The surface that this binder covered was a small patch on the U-box domain of putative U-box domain-containing protein 46 from Arabidopsis thaliana. It consisted of a helical face bearing aromatic and charged side chains, together with adjoining loops. The binder was a nanobody of 113 residues. Nothing here was measured in an experiment: structures and binding outcomes alike were computed.

Target sequence: EVPKEFICTLSNTIMIEPVIIASGQTYEKRYITEWLKHERTCPKTKQVLSHRLWIPNHLISDLITQWCLVNKYD

Starting binder: EVQLVESGGGVVQPGGSLRLSCVASRITISSNVMAWYRQTPGNQRDWLATIYGGGTTLYADSVKGRFTVSRDNAKNTVYLQMNSLRPEDTALYYCRDLSKDYWGQGTLVTVSS

Predicted complex (target, then binder):
């Protein structure tokens, strides 16, 4: 069972490139960047973001990689 | 080969409604991020609506409240319900699979009195 923390709520799939946005929420990069072309809100919290920038979520990325290796997921 | 095929376009009077369908073949689009665009001659394709894998939808301001995107995973199909149509909605309408970066061929919608 894939931990819920590893699943992007926009795509409902395990994340490959998790990124953090201004709300502190993490999403799959390709989908949140498409969202931010058209909206300045966080999909989950609905709050207006202070900026549209994102940074990689290396912690979540590493945890996903480790989980996939241990569980032979892919 | 992978195909997205739009249908449901046609001629309609202002104030009318149409439902567009986008049927996928050789690819499963359930849970994919799917979007609708439209294009008029000489212009870039304009984004209209997106339906995300988790069911969240997003709409361009120009169509919000008039257009609704939905999907039927059993039929491998995405729909665009278009209500209160206006002459400026006249365009070639495309569906796009954003997850796999595929486009359909387009279906023509003409709104004229």
């Amino acid at each position: 069972e894939v931990p819920k923390e590893f699943i992007c709520t926009l795509s409902n799939t395990i994340m490959i490139e998790p990124v953090i946005i201004a709300s502190g929420q993490t999403y799959e990069k390709r989908y949140i960047t498409e969202w931010l072309k058209h909206e300045r809100t966080c999909p989950k919290t609905k709050q207006v973001l202070s900026h549209r920038l994102w940074i990689p979520n290396h912690l979540i990325s590493d945890l996903i990689t480790q989980w996939c290796l241990v569980n032979k997921y892919d | 080969e992978v195909q997205l095929v739009e249908s449901g376009g046609g001629v309609v009077q202002p104030g009318g409604s149409l439902r567009l369908s986008c049927v996928a073949s050789r690819i499963t689009i359930s849970s994919n991020v799917m979007a609708w665009y439209r294009q008029t001659p000489g212009n870039q394709r304009d984004w209209l609506a997106t339906i995300y894998g988790g069911g969240t939808t997003l709409y361009a301001d120009s169509v919000k409240g008039r257009f609704t995107v939905s999907r039927d995973n059993a039929k491998n199909t995405v729909y665009l319900q278009m209500n209160s149509l206006r002459p400026e909605d006249t365009a070639l309408y495309y569906c796009r699979d954003l997850s796999k970066d595929y486009w359909g061929q387009g279906t023509l919608v003409t709104v004229s009195s």

Residues were numbered sequentially along each chain, without an antibody numbering scheme. The target's helical face presented Arg30, Tyr31, Glu34, Trp35 and His38, with Glu39 just beyond it and a loop from Thr9 to Asn12 alongside. The binder met this patch with its three variable loops, CDR1 to CDR3, and with framework residue Trp47. Each trial made substitutions in the template, meaning the best binder so far.

Trial 1 introduced Leu58Ile/Leu98Ile/Ser99Arg. Leu58 in CDR2 had rested on target Trp35 and Glu39. In CDR3, Leu98 and Ser99 had both hydrogen-bonded through their backbones to target Arg30, while Leu98 touched target Glu34 and Ser99 bonded to target Tyr31. The variant was predicted to lose affinity. It could not be placed reliably on the target, so no contacts explained the loss.

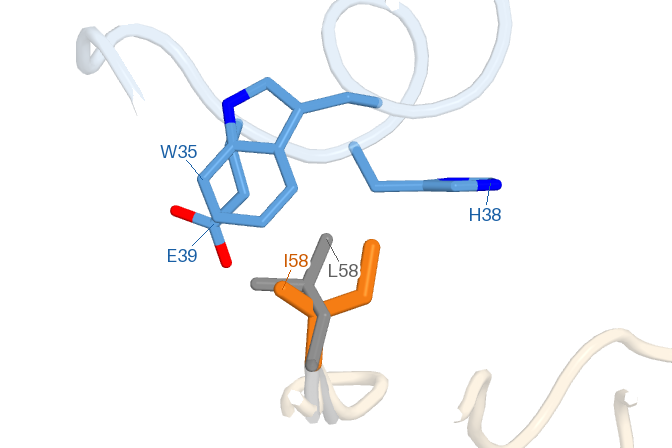
Leu58Ile beside target Trp35, His38 and Glu39, with the old side chain gray, the new one orange and target residues blue. Throughout, dashed lines are the polar contacts of just the one model drawn; the text follows the consensus of the predictions, so the two can differ.

Trial 2 made Val33Trp/Leu98Tyr/Lys100Trp. Val33 in CDR1 had lain against target Tyr31 and Leu98 against target Glu34, while Lys100 in CDR3 only grazed target Arg30. In the prediction, this variant seemed to bind far less strongly than the template. No dependable binding arrangement emerged, and three new aromatic side chains may have been too bulky to fit.

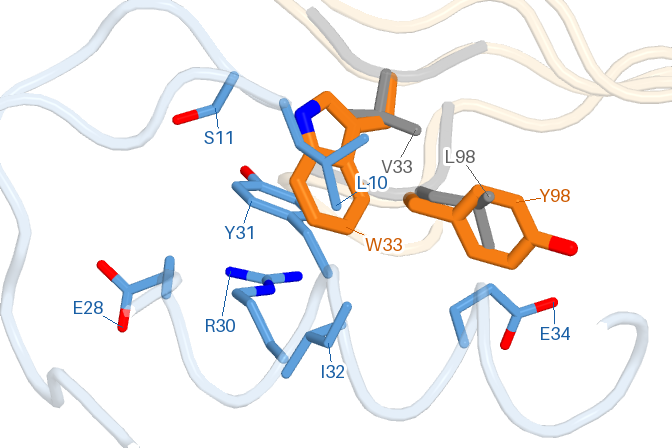
Val33Trp/Leu98Tyr overlaid on the template's pose, near target Arg30, Tyr31 and Glu34.

Trial 3 combined Tyr52His/Leu58Ile in CDR2. Tyr52 had contacted target Leu10 and Trp35, sharing the latter with binder Leu58. Carrying these substitutions, the modelled complex appeared less stable than the template's. Its geometry was uncertain, but the smaller, more polar histidine may have covered those hydrophobic residues less well.

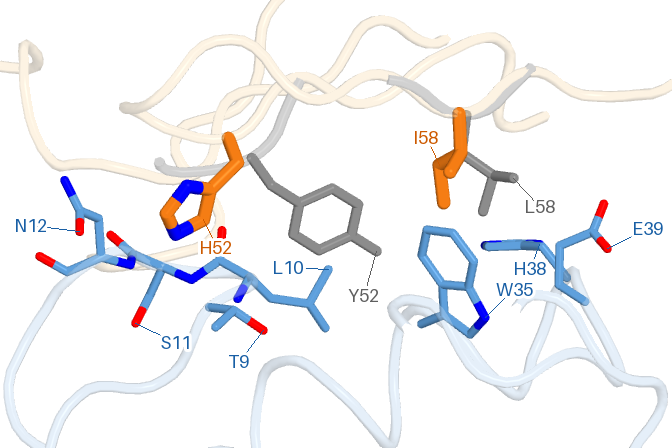
Tyr52His/Leu58Ile overlaid on the template's pose, near target Leu10, Trp35 and Glu39.

Trial 4 tested Tyr52Leu/Gly54Ser/Ser99Asp. Beside the Tyr52 ring, Gly54 in CDR2 had formed a backbone-to-backbone hydrogen bond with target Leu10, and Ser99 had bonded to target Arg30 and Tyr31. This variant's binding was computed to be much weaker than the template's. Without a reliable structure, the loss could not be traced to any one change.

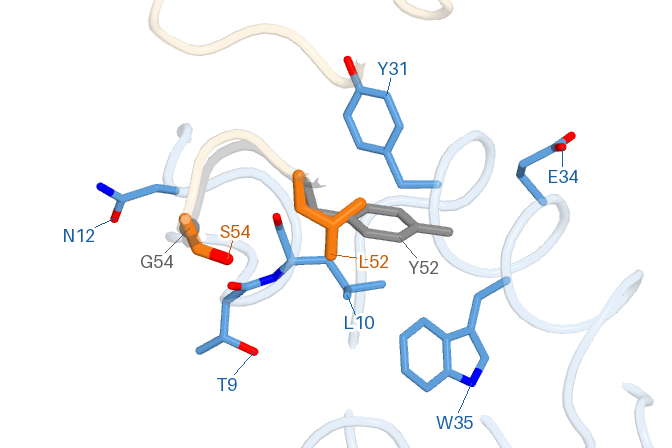
Tyr52Leu/Gly54Ser overlaid on the template's pose, near target Leu10, Tyr31 and Trp35.

Trial 5 made the single substitution Leu98Pro. The leucine had touched target Glu34 and made a backbone hydrogen bond to target Arg30. With Leu98Pro, predicted binding improved, and the variant became the template.

Pro98 kept the contact with target Glu34 but not the bond to Arg30, and binder Ser99 lost both of its original bonds. In exchange, binder Thr50 packed against and hydrogen-bonded to target Glu34, and binder Tyr52 bonded to the backbone of target Tyr31. Proline restricts the backbone, so it may have stiffened CDR3 in a shape that seated the rest of the binder better.

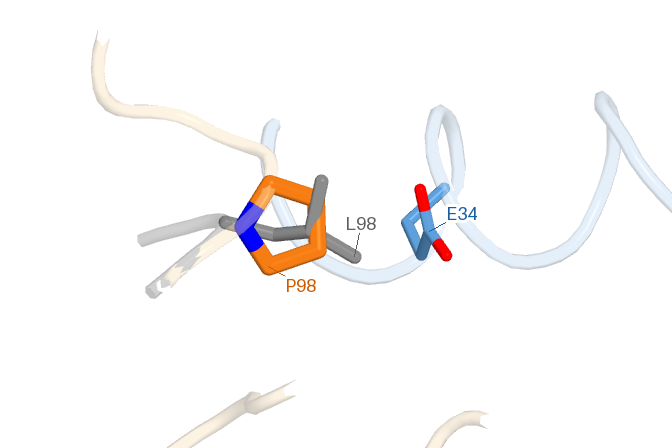
Leu98Pro beside target Glu34, with the old binder overlaid on the new pose.

Trial 6 introduced Ala35Asn/Gly53Val/Gly54Thr. Ala35 in CDR1 had brushed target Glu34, Gly53 in CDR2 had brushed target Leu10 and Ser11, and Gly54 had held its backbone bond to target Leu10. The substitutions rendered the binder far less potent in predicted binding. No clear pose was found. Glycine permits backbone angles that branched side chains disfavor, so the CDR2 turn may have been strained.

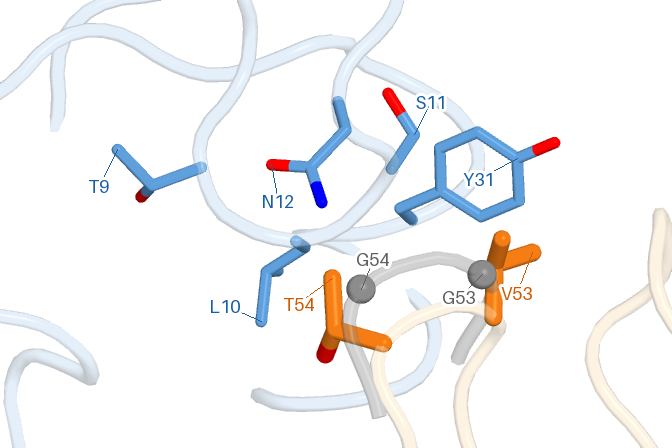
Gly53Val/Gly54Thr beside target Leu10, Ser11 and Tyr31.

Trial 7 made Tyr52Arg/Leu58Phe/Pro98Thr. Tyr52 had nestled among target Leu10, Tyr31 and Trp35, bonding to the backbones of the last two. Leu58 had met target Trp35 and Glu39, and Pro98 target Glu34. The variant lost a great deal of predicted affinity. Its placement was unresolved, although putting a charge in a hydrophobic site and removing the proline were both plausible costs.

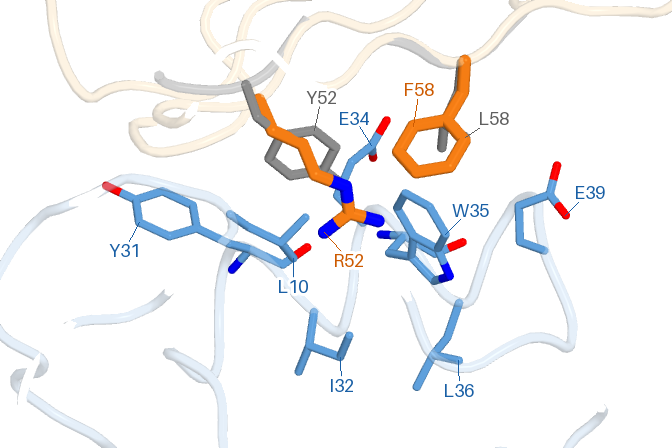
Tyr52Arg/Leu58Phe overlaid on the template's pose, near target Leu10, Tyr31, Trp35 and Glu39.

Trial 8 combined Gly54Lys/Leu58Ile/Ser99Asp. Gly54 had bonded to target Leu10, Leu58 had leaned on target Trp35 and Glu39, and Ser99 in this template had hydrogen-bonded to target Arg30. The modelled variant seemed to bind far less strongly than the template. It yielded no trustworthy contacts. Leu58Ile had again appeared in a losing variant, but always with other changes, so its own effect was unknown.

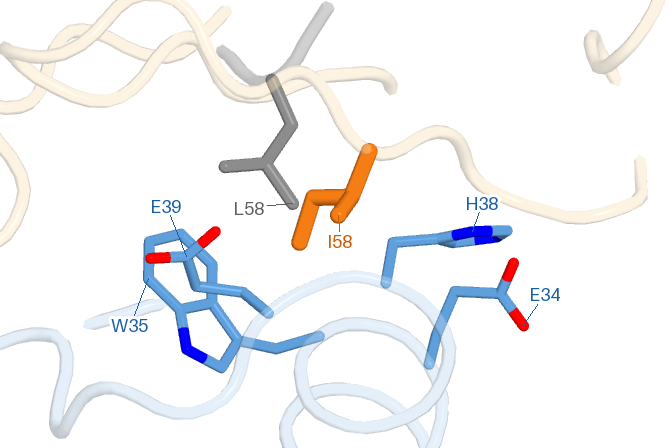
Leu58Ile beside target Glu34, Trp35, His38 and Glu39.

Trial 9 tested Thr56Asn in CDR2, where the threonine had rested on target Trp35. Carrying this substitution, the modelled complex appeared about as stable as the template's, and Thr56 was retained. Asn56 reached target Leu10 as well as Trp35, but binder Thr50 stopped packing against target Glu34, and binder Tyr52 lost its bond to target Tyr31. The gain and the losses may have cancelled.

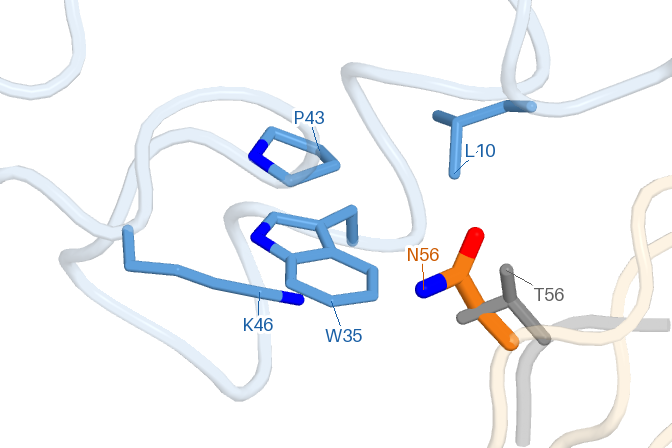
Thr56Asn beside target Leu10, Trp35, Pro43 and Lys46.

Trial 10 made Asp97Ala in CDR3, where the aspartate had formed a salt bridge with target Arg30. This variant's computed binding was weaker than the template's. Ala97 made no lasting contact, binder Thr50 let go of target Glu34, and binder Tyr52 lost its bond to target Tyr31, although binder Ser31 gained a backbone bond to target Arg30. The charge pair probably provided attraction and also helped to position the neighboring loop.

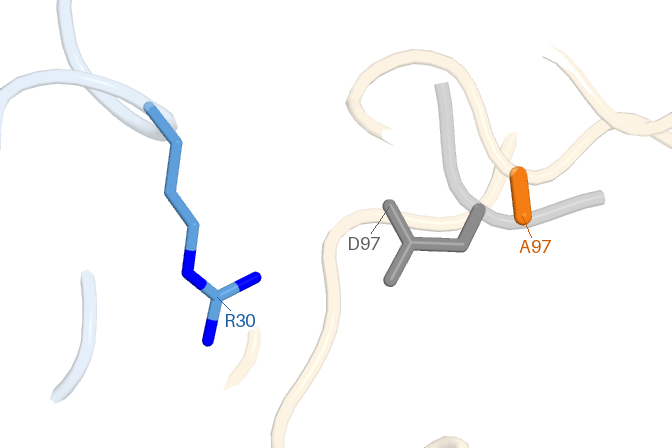
Asp97Ala beside target Arg30.

Trial 11 introduced Tyr52Phe/Leu58Tyr/Asp97Tyr. Tyr52 had contacted target Leu10, Tyr31 and Trp35, Leu58 had touched target Trp35 and Glu39, and Asp97 had paired with target Arg30. With these substitutions, predicted binding suffered greatly. No reliable complex emerged. Removing the negative charge was a likely contributor, as in trial 10, but the other changes could not be judged separately.

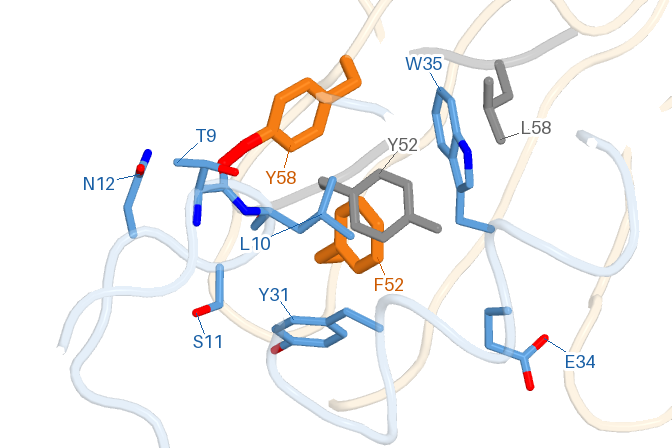
Tyr52Phe/Leu58Tyr beside target Leu10, Tyr31, Glu34 and Trp35.

Trial 12 made Gly53Pro/Leu58Gly/Tyr59Leu, all in CDR2. Gly53 had skimmed target Leu10 and Ser11, Leu58 had lain on target Trp35 and Glu39, and Tyr59 had lacked a steady partner. The substitutions rendered the binder more potent in predicted binding, and all three entered the template.

Pro53 fitted against target Ser11 and Tyr31, whereas Gly58 and Leu59 only grazed target Glu39. Binder Tyr52 gained contact with target Glu34 and lost its bond to Tyr31, while binder Thr50 lost its hold on target Glu34. The proline may have added nonpolar contact and steadied the turn, though its effect was not isolated. Leucine at 58 was evidently dispensable in this combination.

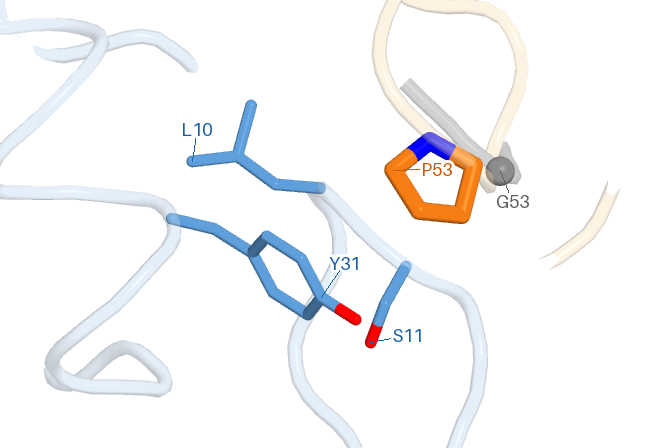
Gly53Pro beside target Leu10, Ser11 and Tyr31.

Trial 13 combined Ser31Trp/Tyr52Met/Ser99Gln. Ser31 in CDR1 had lightly touched target Arg30 and Tyr31, and Ser99 had no persistent contact by then. Tyr52 had sat among target Leu10, Tyr31, Glu34 and Trp35, bonding to the backbone of the last. The variant gained predicted affinity and became the template.

Trp31 reached target Thr13 and bonded through its backbone to target Arg30 and Tyr31. Met52 kept the tyrosine's packing partners without its hydrogen bond. Gln99 bonded to both the backbone and the side chain of target Arg30 and lay against Glu34, plausibly because glutamine reaches farther than serine. Binder Val33 also met target Glu34, and binder Leu59 made a backbone bond to target Glu39. Any of the three substitutions could have contributed.

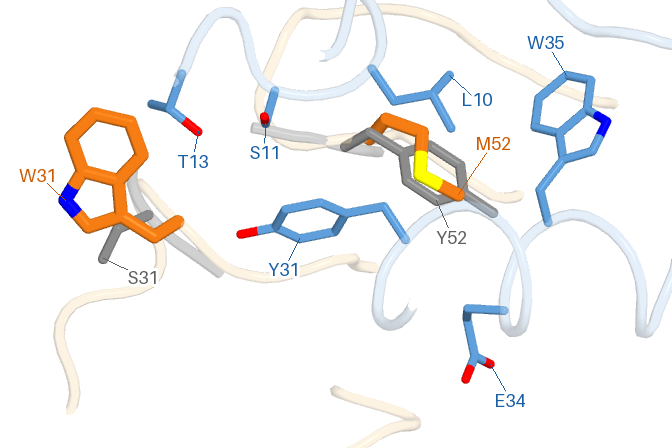
Ser31Trp/Tyr52Met beside target Leu10, Thr13, Tyr31, Glu34 and Trp35.

Trial 14 tested Met52Leu/Pro53Ser. Met52 had spanned target Leu10, Tyr31, Glu34 and Trp35, and Pro53 had touched target Ser11 and Tyr31. By computation, the variant seemed to bind far less strongly than the template. Its pose was uncertain. Branched leucine may have fitted poorly, consistent with trial 4, or serine may have loosened the turn.

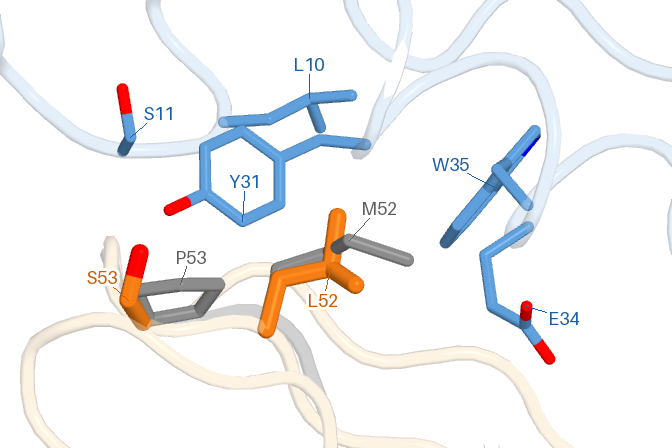
Met52Leu/Pro53Ser overlaid on the template's pose, near target Leu10, Ser11, Tyr31 and Trp35.

Trial 15 made Ile29Val/Met52Phe. Ile29 in CDR1 had made no sustained contact, while Met52 had occupied the site between target Leu10, Tyr31, Glu34 and Trp35. Carrying this pair, the modelled complex appeared more stable than the template's, and both substitutions were carried forward.

Phe52 met the same target residues, and Val29 likewise had no steady partner. Binder Trp31 lost its contact with target Thr13 and its bond to target Tyr31, and binder Val33 left target Glu34. The contacts therefore did not explain the gain. A rigid ring may have filled the site better than flexible methionine, but an indirect effect of Val29 remained possible.

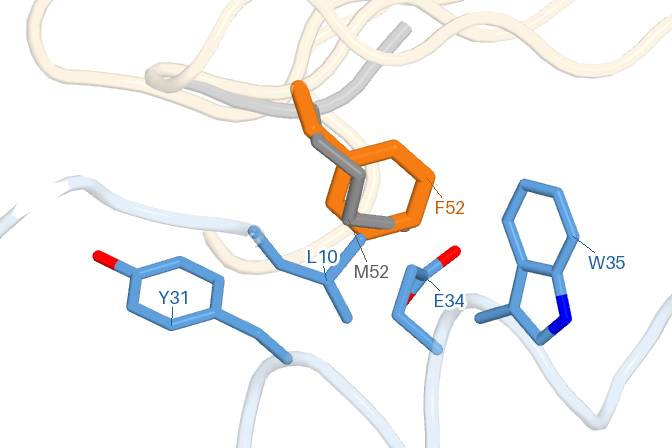
Met52Phe beside target Leu10, Tyr31, Glu34 and Trp35.

Trial 16 introduced Phe52Tyr/Pro53Ile/Gly54Asn. Phe52 had filled that same site, Pro53 had rested on target Ser11 and Tyr31, and Gly54 had bonded to target Leu10. This variant's predicted binding was much weaker than the template's.

Tyr52 bonded to the backbone of target Trp35 but lost target Tyr31, which binder Gln99 now touched. Ile53 kept the proline's partners and added a backbone bond to target Leu10. Asn54 kept its backbone bond, lay against target Thr9 and Leu10, and bonded to the backbone of that threonine. These added contacts did not account for the loss, which may have come from strain in a turn deprived of proline and glycine.

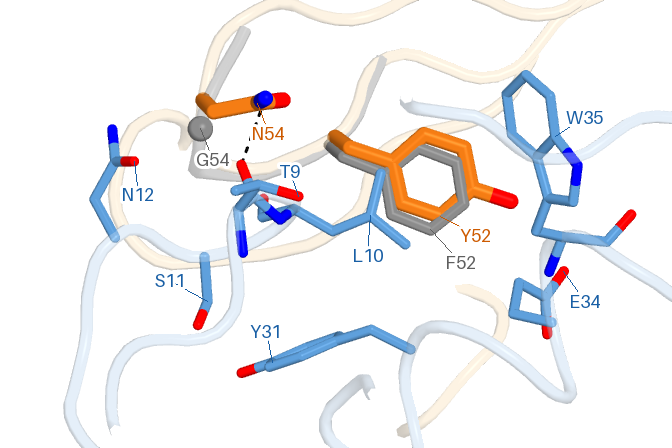
Phe52Tyr/Gly54Asn beside target Thr9, Leu10, Tyr31 and Trp35.

Trial 17 combined Gly54Val/Thr57Ile/Pro98Ile. Gly54 had bonded to target Leu10, Thr57 in CDR2 had brushed target Trp35, and Pro98 had contacted target Glu34. With these substitutions, computed binding suffered heavily. Val54 kept the backbone bond and spread along target Thr9 to Asn12, and both isoleucines kept their predecessors' contacts. Binder Gln99 lost its bond to the backbone of target Arg30. So small a visible loss suggested that loop shape mattered more than added surface.

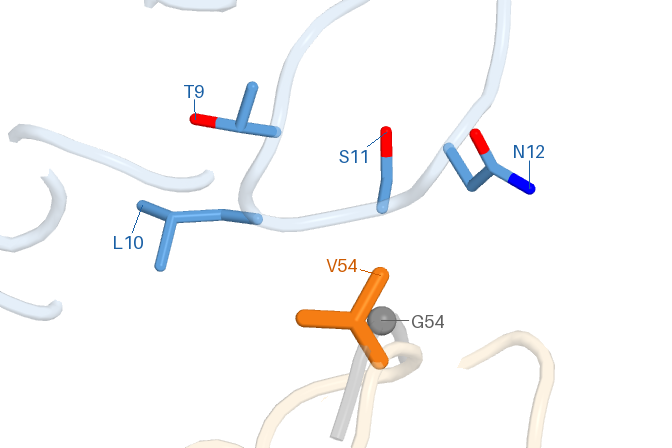
Gly54Val beside target Thr9, Leu10, Ser11 and Asn12.

Trial 18 made Phe52Arg/Gly58His/Leu59Asn. Phe52 had lain among target Leu10, Tyr31, Glu34 and Trp35, Gly58 had grazed target Trp35 and Glu39, and the Leu59 backbone had bonded to target Glu39. The substitutions rendered the binder far less potent in predicted binding. No convincing pose was obtained. As in trial 7, arginine probably suited the largely nonpolar site poorly.

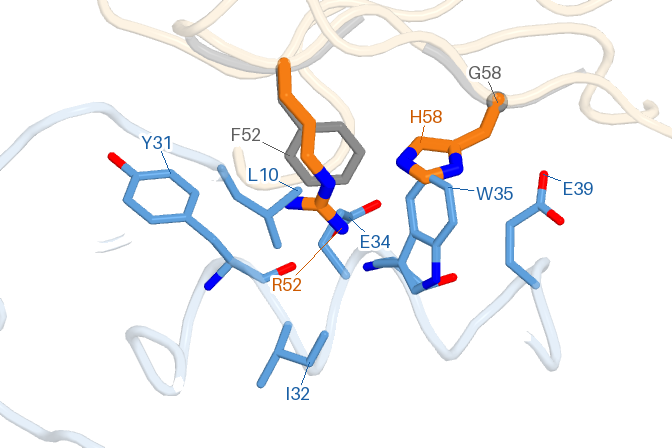
Phe52Arg/Gly58His overlaid on the template's pose, near target Leu10, Tyr31, Trp35 and Glu39.

Trial 19 tested Gly54Pro/Thr56Asp/Gly58Asn. Gly54 had bonded to target Leu10, Thr56 had rested on target Leu10 and Trp35, and Gly58 had skimmed target Trp35 and Glu39. The variant was predicted to lose much of its affinity. Its contacts could not be established. Proline lacks a backbone amide hydrogen and may have disrupted the bond to the target's loop, while aspartate would have placed a charge beside hydrophobic side chains.

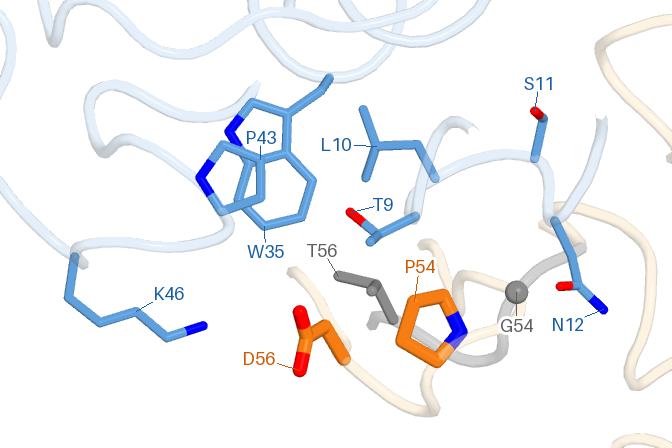
Gly54Pro/Thr56Asp overlaid on the template's pose, near target Thr9, Leu10 and Trp35.

The best design was the template from trial 15, which carried Ile29Val/Ser31Trp/Tyr52Phe/Gly53Pro/Leu58Gly/Tyr59Leu/Leu98Pro/Ser99Gln. It was predicted to bind far better than the starting nanobody, and its interface was modelled with confidence.

Final binder: EVQLVESGGGVVQPGGSLRLSCVASRITVSWNVMAWYRQTPGNQRDWLATIFPGGTTGLADSVKGRFTVSRDNAKNTVYLQMNSLRPEDTALYYCRDPQKDYWGQGTLVTVSS

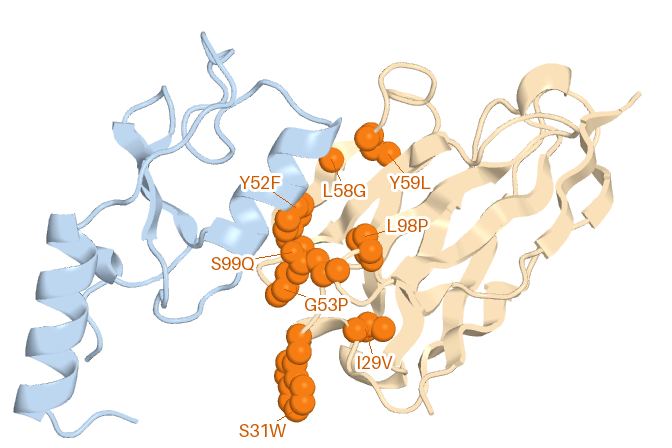
The whole final complex, with the target pale blue, the binder pale orange and the side chains that differ from the start as orange spheres.

The predictions favored an interface centered on CDR2. Binder position 52 suited a large, uncharged side chain, phenylalanine in the best design, set among target Leu10, Tyr31, Glu34 and Trp35. Next to it, Pro53 covered target Ser11 and Tyr31, Gly54 bonded to the backbone of target Leu10, and a small neutral residue at 56, threonine or asparagine, lay on target Trp35. Binder Val33 and Trp47 supplied hydrophobic contact with target Tyr31 and His38 respectively, and the Leu59 backbone bonded to target Glu39.

In CDR3, the predictions favored proline at 98 against target Glu34, the only gain isolated by a single substitution, and polar partners for target Arg30. Gln99 bonded to that arginine's backbone, and Asp97 outperformed alanine, although its salt bridge was not among the final design's main contacts.

The predictions disfavored every variant that replaced binder Gly54, Asp97 or Pro98, or that put arginine, leucine or histidine at 52. Most of those substitutions came in groups, so their individual costs remained inferences. They also disfavored variants that gained contacts by trading the template's glycine at 54 and a loop proline for larger residues.